# Antibody changes against a DUF5615 protein

The target is a bacterial DUF5615 domain-containing protein: MFNHKIPALYLNENIPIRLVHILSLDGIEAVHTVEAGNRGVTDQFQLEYAVDRGCILVTHNRRDFRQLHAEWMQEGRSHYGILVMSHDEPENLAERIRRFFKDIYPTLTPPFCESPPA

The starting antibody Fv, with heavy (H:) and light (L:) chains each numbered sequentially and unprefixed residues belonging to the target: VH: QVQLVQSGAEVKETGESLNISCKVSGNNAGLSYISWVRQMPGNGLEWMGRIFIALLETNYRPSFQGHVTISADKSTSTAYLQWRSLKASDTAMYYCARDRFDPGIFASDGSSLDIWGQGTMVTVSS VL: EIVMTQSPLTLPVTPGAPASISCRSSQSLLDDDDSPDVDWYLQKPGQSPQLLIYLTKFRESGVPDRFSGSGSGTDFTLKISRVEAEDVGVYYCMQDGGYYDFGQGTRLEIK

Predicted starting complex, target first:
């Protein structure tokens, strides 16, 4: 359990779906792309979907989502966060997400993380 | 607005120890990945390794692991590059550089090096 | 670890002329999920390196629009549409996956 409110996660298509269950044991809410019925849609749509639900998007797709983020910043758009992770076993991914919410997320600049998109 | 200020030039002899520093100032200084990059005289750039200051996590290029130590002080947002015993081949310019800050995206393995320190020249005489 | 090979190593250019610098990786960067991007850096004489291009094609803030980057797979290119005297220096490509691997550098000189 965390000492602060944390946002839910939207897990992109290639993230192991078992991670949803593992994260629930830590009190971290997550929805997988498959569970949302969003298989095969564009990266743009996936990020928009996460924004509509106030979620941090979690992905292994480093190149595409870093480029998409850069495009959105040039356009003056915002989102609730993108967490780019290397491939790993679901248990290791969960541990890195726990560390992120424990040690990093509370230190991020609040206005950006608290500013919903228009 | 974000600045990396390195410690001054060093003239040393082989076998001596050395600790050079890189102070990060500005917004989100504690969330910085700080890389060390070596440039030997007349040569190109070599990435040595990095530290994520917030978690004190290090990642080394294998050829540098065991030869230098990368560390940081979270309270001052200062990264360090350390030698226990200098060699003549350690003569080089050493830069620190910070990963590009992109609000709202976090990658656990760093990104582009958008802010560079002024460099610290290290001269090791045999 | 990836070897990044630049060509040419020295590039003499007449002022106002275009310039093109090539960077080739020893391994394909097209692994769909984890492919690294290529950055371009300029080190002007007596100065620290500075970032020009990140994510293969995006200009860093303050970089003139005469600089552009492109590429995919093993082949990446930096182009300068009209070289100016202030562009003199050594250009480095870098792949940013895991270990940062710099190319050996291309020295741009004015003829």
């Amino acid at each position: 359990m965390f000492n602060h409110k944390i946002p839910a996660l939207y897990l992109n298509e290639n993230i192991p779906i078992r991670l949803v269950h593992i994260l629930s044991l830590d009190g971290i809410e997550a929805v997988h792309t498959v569970e949302a019925g969003n298989r095969g849609v564009t990266d743009q749509f996936q990020l928009e979907y996460a924004v509509d639900r106030g979620c941090i998007l979690v992905t292994h797709n480093r190149r595409d989502f870093r480029q998409l983020h850069a495009e959105w910043m040039q356009e003056g758009r915002s989102h609730y966060g993108i967490l780019v992770m290397s491939h790993d076993e679901p248990e290791n991914l969960a541990e890195r997400i726990r560390r992120f919410f424990k040690d990093i997320y509370p230190t991020l600049t609040p206005p950006f993380c608290e500013s919903p998109p228009a | 607005q974000v600045q990396l200020v390195q410690s001054g030039a060093e003239v040393k002899e082989t076998g001596e120890s050395l600790n050079i520093s890189c102070k990060v100032s500005g917004n989100n200084a504690g969330l910085s990945y700080i890389s060390w990059v070596r440039q030997m005289p007349g040569n190109g750039l070599e990435w040595m390794g990095r530290i994520f200051i917030a978690l004190l996590e290090t990642n080394y290029r294998p050829s540098f692991q065991g030869h230098v130590t990368i560390s940081a002080d979270k309270s001052t947002s200062t990264a360090y590059l350390q030698w226990r015993s200098l060699k003549a081949s350690d003569t080089a310019m050493y830069y620190c550089a910070r990963d590009r800050f992109d609000p709202g995206i976090f990658a656990s393995d760093g990104s582009s090096l958008d802010i560079w320190g002024q460099g610290t020249m290290v001269t090791v005489s045999s | 670890e990836i070897v990044m090979t630049q060509s040419p190593l020295t590039l003499p250019v007449t002022p106002g002329a275009p310039a093109s610098i090539s960077c080739r990786s020893s391994q394909s960067l097209l692994d769909d999920d984890d492919s690294p991007d290529v950055d371009w850096y300029l080190q002007k004489p007596g100065q620290s390196p500075q970032l020009l291009i990140y994510l293969t094609k995006f200009r860093e803030s303050g970089v003139p629009d005469r600089f552009s980057g492109s590429g995919s797979g093993t082949d990446f290119t930096l182009k300068i549409s009209r070289v100016e005297a202030e562009d003199v220096g050594v250009y480095y490509c870098m792949q940013d996956g895991g270990y940062y691997d710099f190319g050996q550098g291309t020295r741009l000189e004015i003829k």

All structures and binding effects here are computed, and none has been measured.

Trial 1. Changing H:phenylalanine 52 to tryptophan, H:isoleucine 105 to alanine and L:aspartate 34 to lysine brings a large predicted loss. The variant has no reliable docking position. In the parent sequence, H:Phe52 rests on Ile104, and H:Ile105 in CDR-H3 touches Arg66, His69, Ile82 and Val84. Alanine probably gives up much of that packing, though any of the three could be responsible.

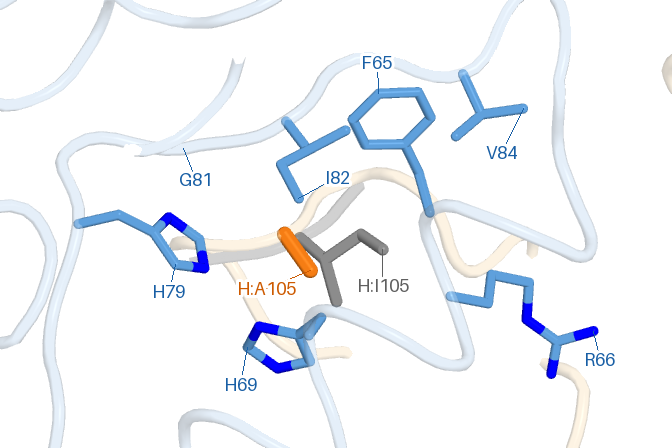
H:isoleucine 105 to alanine near Arg66, His69, Ile82 and Val84, with the old side chain gray, the new orange and target residues blue. In every panel, a dashed line is a polar contact in that particular model; only those that persist from model to model count as bonds in the text.

Trial 2. H:glutamate 57 to valine, L:aspartate 34 to glutamine and L:phenylalanine 58 to glutamine are expected to hurt badly. No convincing complex emerges. Valine cannot keep the H:Glu57 salt bridge to Arg99, and glutamine removes the ring lying along Gln67, Ala70, Glu71 and Gln74. Either may matter.

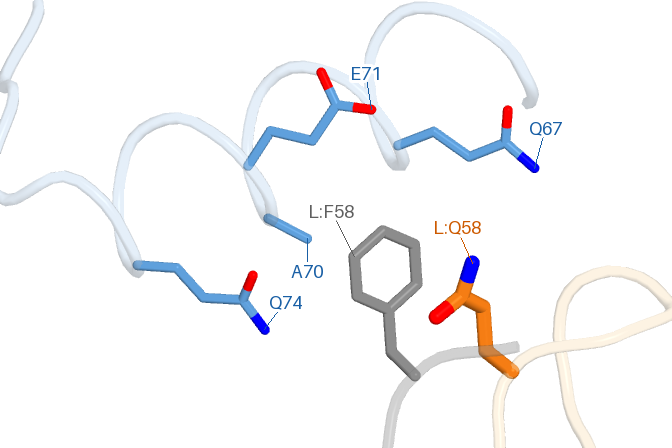
L:phenylalanine 58 to glutamine beside Gln67, Ala70, Glu71 and Gln74.

Trial 3. With H:leucine 55 to glycine and H:glycine 104 to aspartate, the modelled interface deteriorates sharply. The binding mode becomes uncertain. Glycine removes the side chain that meets Arg99, while aspartate may bury a charge where the loop hydrogen-bonds to the Ile82 backbone.

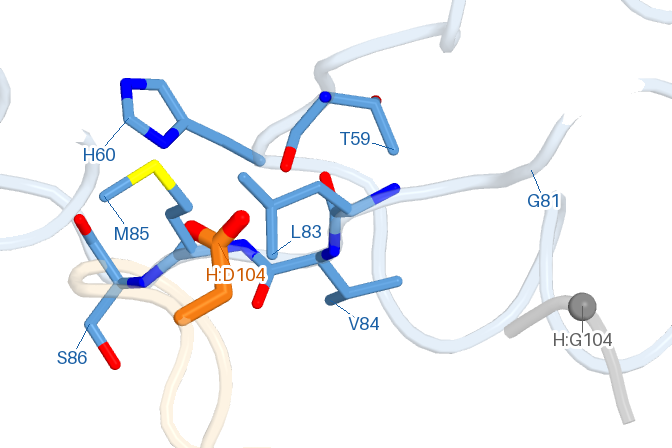
H:glycine 104 to aspartate, overlaid on the parent's pose, with Gly81, Leu83 and Val84.

Trial 4. L:serine 35 to valine is about level with the parent sequence by the score. Valine turns a glancing CDR-L1 contact into packing against Arg63, but H:Leu31 loses Leu108. The change is not kept.

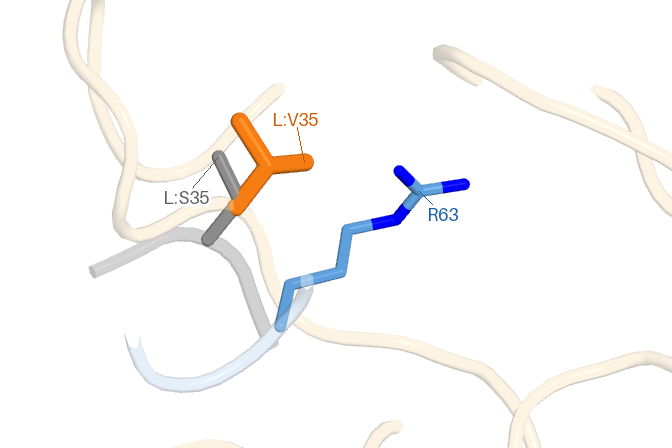
L:serine 35 to valine beside Arg63.

Trial 5. H:leucine 31 to tryptophan is predicted to destabilize the complex. This CDR-H1 position keeps Ile104 and trades Leu108 for Thr107. H:Phe106 picks up Leu108, but H:Ile105 loses Ile82 and H:Ala107 loses Val84, suggesting that the bulky ring unsettles CDR-H3.

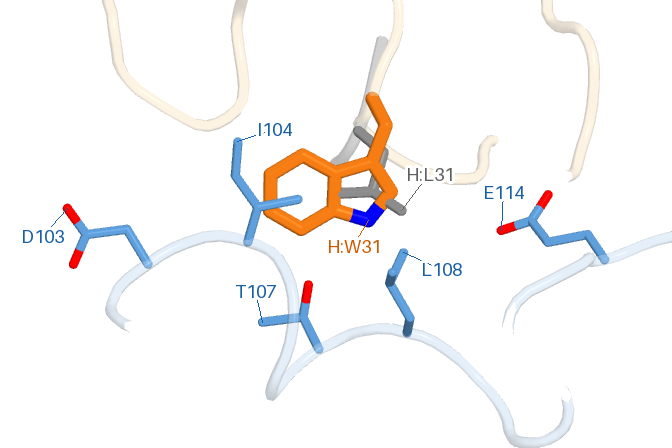
H:leucine 31 to tryptophan near Ile104, Thr107 and Leu108.

Trial 6. H:phenylalanine 106 to arginine with L:lysine 57 to asparagine is far inferior by the score. The antibody cannot be placed with confidence. H:Phe106 pairs its backbone with Ile82 and Val84 and sets its ring against Leu83, Phe100 and Ile104. A charge on that hydrophobic patch is the likelier cause, since L:Lys57 only grazes the target.

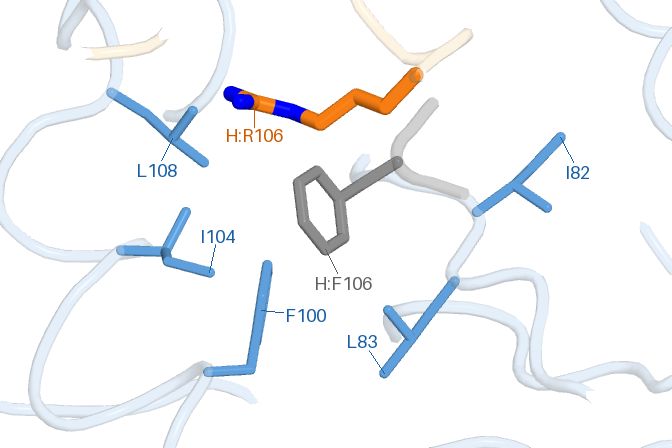
H:phenylalanine 106 to arginine, overlaid on the parent's pose, with Leu83, Phe100 and Ile104.

Trial 7. H:phenylalanine 106 to tyrosine and H:aspartate 109 to tryptophan leave predicted binding essentially unchanged. Tyrosine keeps the backbone pairing, Leu83 and Phe100, but loses Ile104. Tryptophan exchanges a salt bridge with Arg62 for packing on Arg62 and Ser86. New hydrogen bonds to His69 and Arg66 elsewhere may compensate. The parent sequence stays.

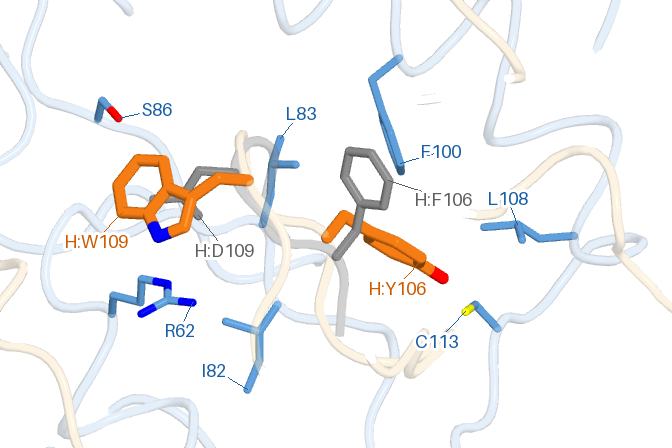
H:phenylalanine 106 to tyrosine and H:aspartate 109 to tryptophan, with Arg62, Leu83, Ser86 and Phe100.

Trial 8. H:glycine 104 to phenylalanine and H:serine 108 to glutamate bring a large predicted gain. Phenylalanine keeps the Ile82 backbone bond and reaches Phe112, so size alone probably does not explain trial 3. Where serine merely brushed Val84, glutamate bonds backbone to backbone with it, packs against Met85 and forms a salt bridge with Arg96. Their shares cannot be separated, and both enter the parent sequence.

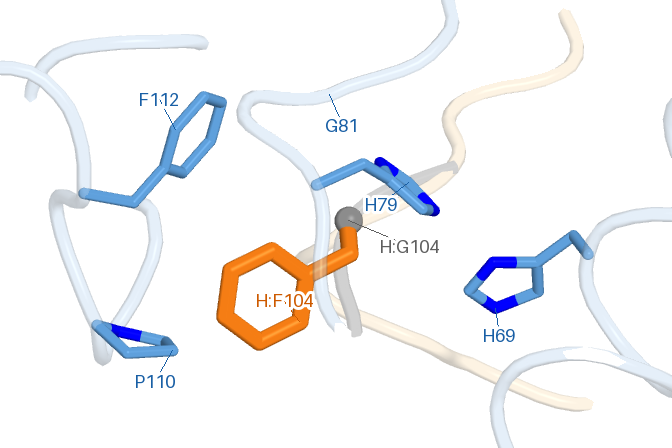
H:glycine 104 to phenylalanine near His69, Pro110 and Phe112.

Trial 9. H:isoleucine 105 to leucine is predicted to stabilize the complex. Leucine keeps Arg66, His69 and Ile82 but loses Val84, and other contacts disappear, including H:Phe104 with Phe112. The contacts do not explain the gain. Leucine is carried forward.

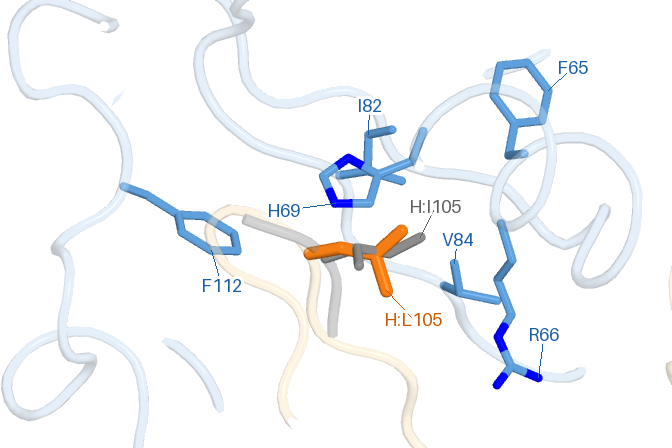
H:isoleucine 105 to leucine among Arg66, His69, Ile82 and Val84.

Trial 10. H:glycine 110 to histidine with L:aspartate 37 to glutamate is inferior by the score. Histidine, like glycine, only skims Arg62 and Arg66. Glutamate keeps the Gln67 hydrogen bond and adds a salt bridge to Arg63. However, L:Asp33 loses Asn14 and L:Asp96 loses its salt bridge to Arg66, so the polar network may be disturbed overall.

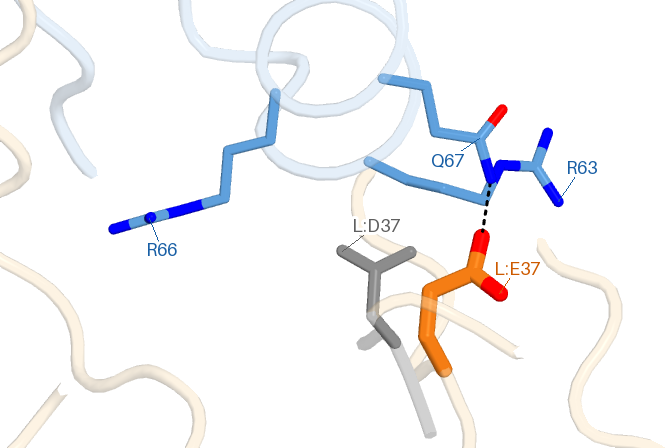
L:aspartate 37 to glutamate with Arg63, Arg66 and Gln67.

Trial 11. After H:leucine 105 to methionine, L:aspartate 37 to proline and L:leucine 55 to tryptophan, the modelled interface deteriorates greatly. Methionine keeps leucine's partners and adds Phe65. Proline gives up Arg63 and Gln67, and tryptophan retains Arg66 but loses Gln67. The light chain's looser hold on this helix is a plausible cause.

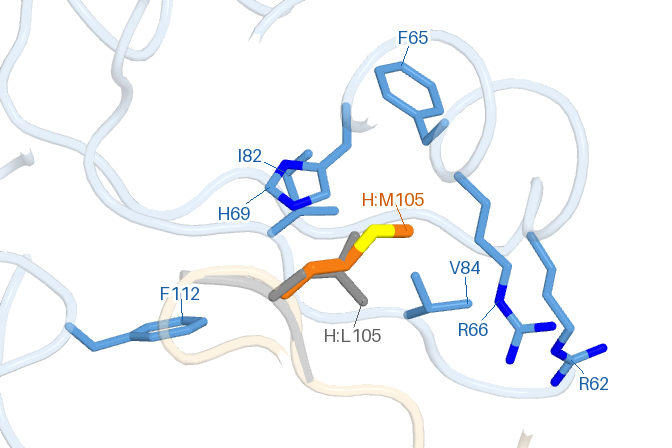
H:leucine 105 to methionine near Phe65, Arg66, His69 and Ile82.

Trial 12. With H:leucine 55 to tyrosine, H:alanine 107 to threonine and H:glycine 110 to proline, the modelled interface improves. Tyrosine covers Arg99, Asp103 and Ile104, as leucine did, perhaps more fully. Threonine packs against Val84, which alanine hardly reached. Proline makes little contact but may stiffen the loop. H:Asn27, H:Leu31 and H:Phe101 also gain packing. All three changes join the parent sequence, with the credit undivided.

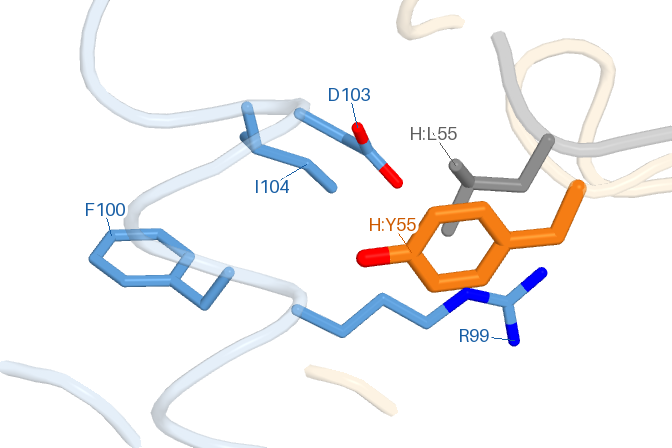
H:leucine 55 to tyrosine beside Arg99, Asp103 and Ile104.

Trial 13. H:tyrosine 55 to glutamine, H:phenylalanine 106 to isoleucine and H:glutamate 108 to glutamine are predicted to destabilize the complex strongly. H:Gln55 scarcely meets tyrosine's partners, and isoleucine trades Ile104 for Phe112. H:Gln108 loses Met85 and holds Arg96 by a hydrogen bond instead of a salt bridge. The backbone pairing survives, which points toward the side chains.

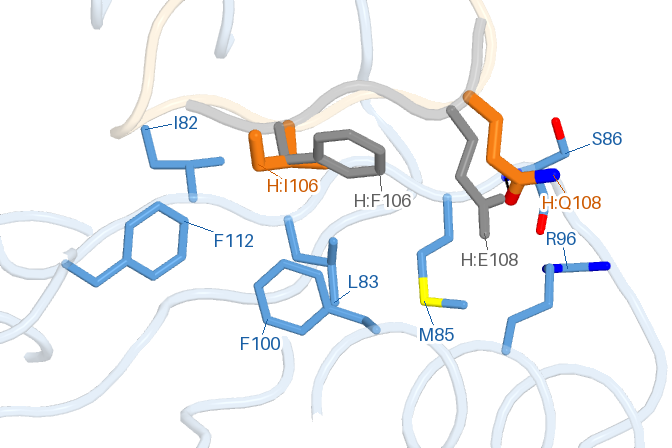
H:phenylalanine 106 to isoleucine and H:glutamate 108 to glutamine, with Leu83, Met85, Arg96 and Phe100.

Trial 14. H:glutamate 108 to alanine and L:aspartate 34 to asparagine are expected to hurt. Alanine loses the Val84 backbone bond, the Met85 packing and the Arg96 salt bridge. L:Asn34 is as peripheral as the aspartate was, making the missing glutamate the more probable cause.

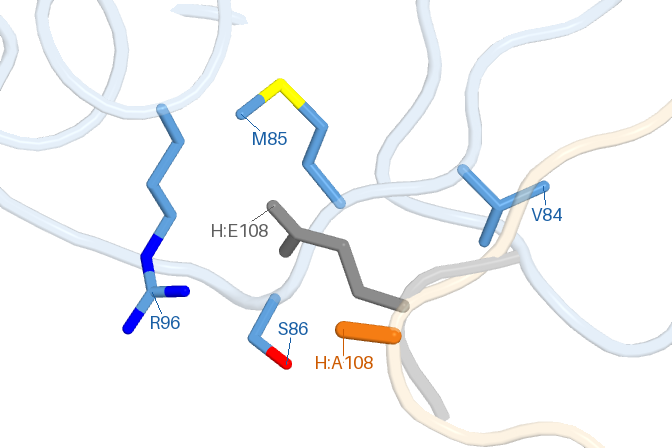
H:glutamate 108 to alanine near Val84, Met85 and Arg96.

Trial 15. H:asparagine 28 to histidine gives a predicted loss. Asparagine packs against Thr109 and bonds to its backbone, whereas histidine bonds to the Thr107 backbone and leans on Leu108. H:Asn27 loses Thr109 too, and H:Pro103 loses His69 and Pro110, so the larger side chain seems to shift nearby loops.

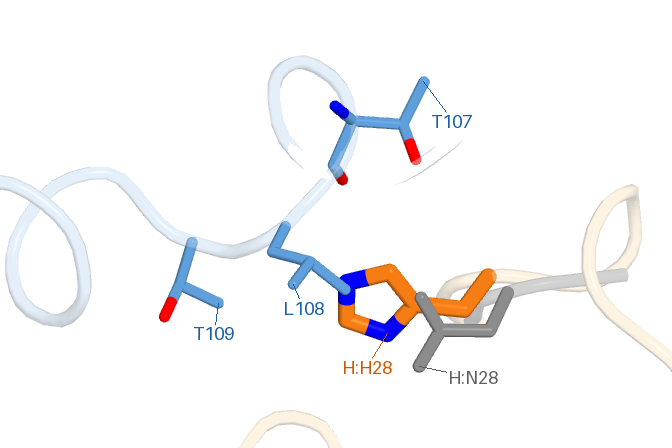
H:asparagine 28 to histidine beside Thr107, Leu108 and Thr109.

The best design comes from trial 12, carries H:Tyr55, H:Phe104, H:Leu105, H:Thr107, H:Glu108 and H:Pro110, and is far superior to the start by the score: VH: QVQLVQSGAEVKETGESLNISCKVSGNNAGLSYISWVRQMPGNGLEWMGRIFIAYLETNYRPSFQGHVTISADKSTSTAYLQWRSLKASDTAMYYCARDRFDPFLFTEDPSSLDIWGQGTMVTVSS VL: EIVMTQSPLTLPVTPGAPASISCRSSQSLLDDDDSPDVDWYLQKPGQSPQLLIYLTKFRESGVPDRFSGSGSGTDFTLKISRVEAEDVGVYYCMQDGGYYDFGQGTRLEIK

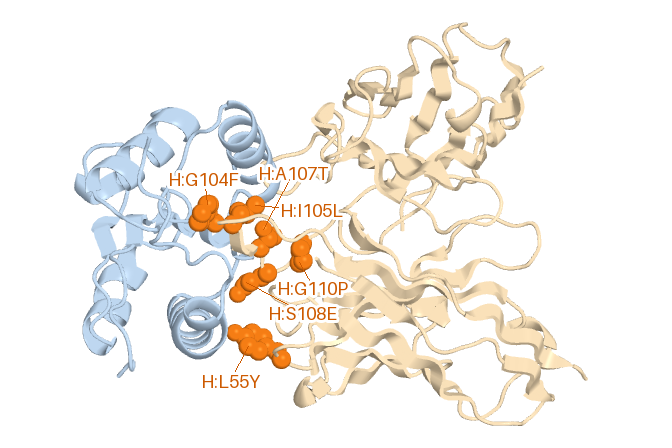
The final complex, with the target pale blue, the binder pale orange and the changed side chains as orange spheres.

The predictions favor a CDR-H3 that pairs its backbone with the target's Ile82 to Val84 strand. Along it, they favor an aromatic H:104 toward Pro110 and Phe112, leucine at H:105 against His69 and Ile82, an aromatic H:106 on Leu83 and Phe100, and glutamate at H:108 facing Arg96. Around it, the best model has rings at H:52 and H:55 over Ile104, leucine at H:31, asparagine at H:28 and phenylalanine at L:58. Acids at H:57, L:37 and L:96 meet Arg99, Arg63 and the Arg62/Arg66 pair, respectively.

The predictions argue against tryptophan at H:31 and histidine at H:28. Less certainly, because those changes came in combinations, they also disfavor charges at H:104 or H:106, a neutral H:108, and the removal of side-chain contacts from H:55, H:105 or the light chain.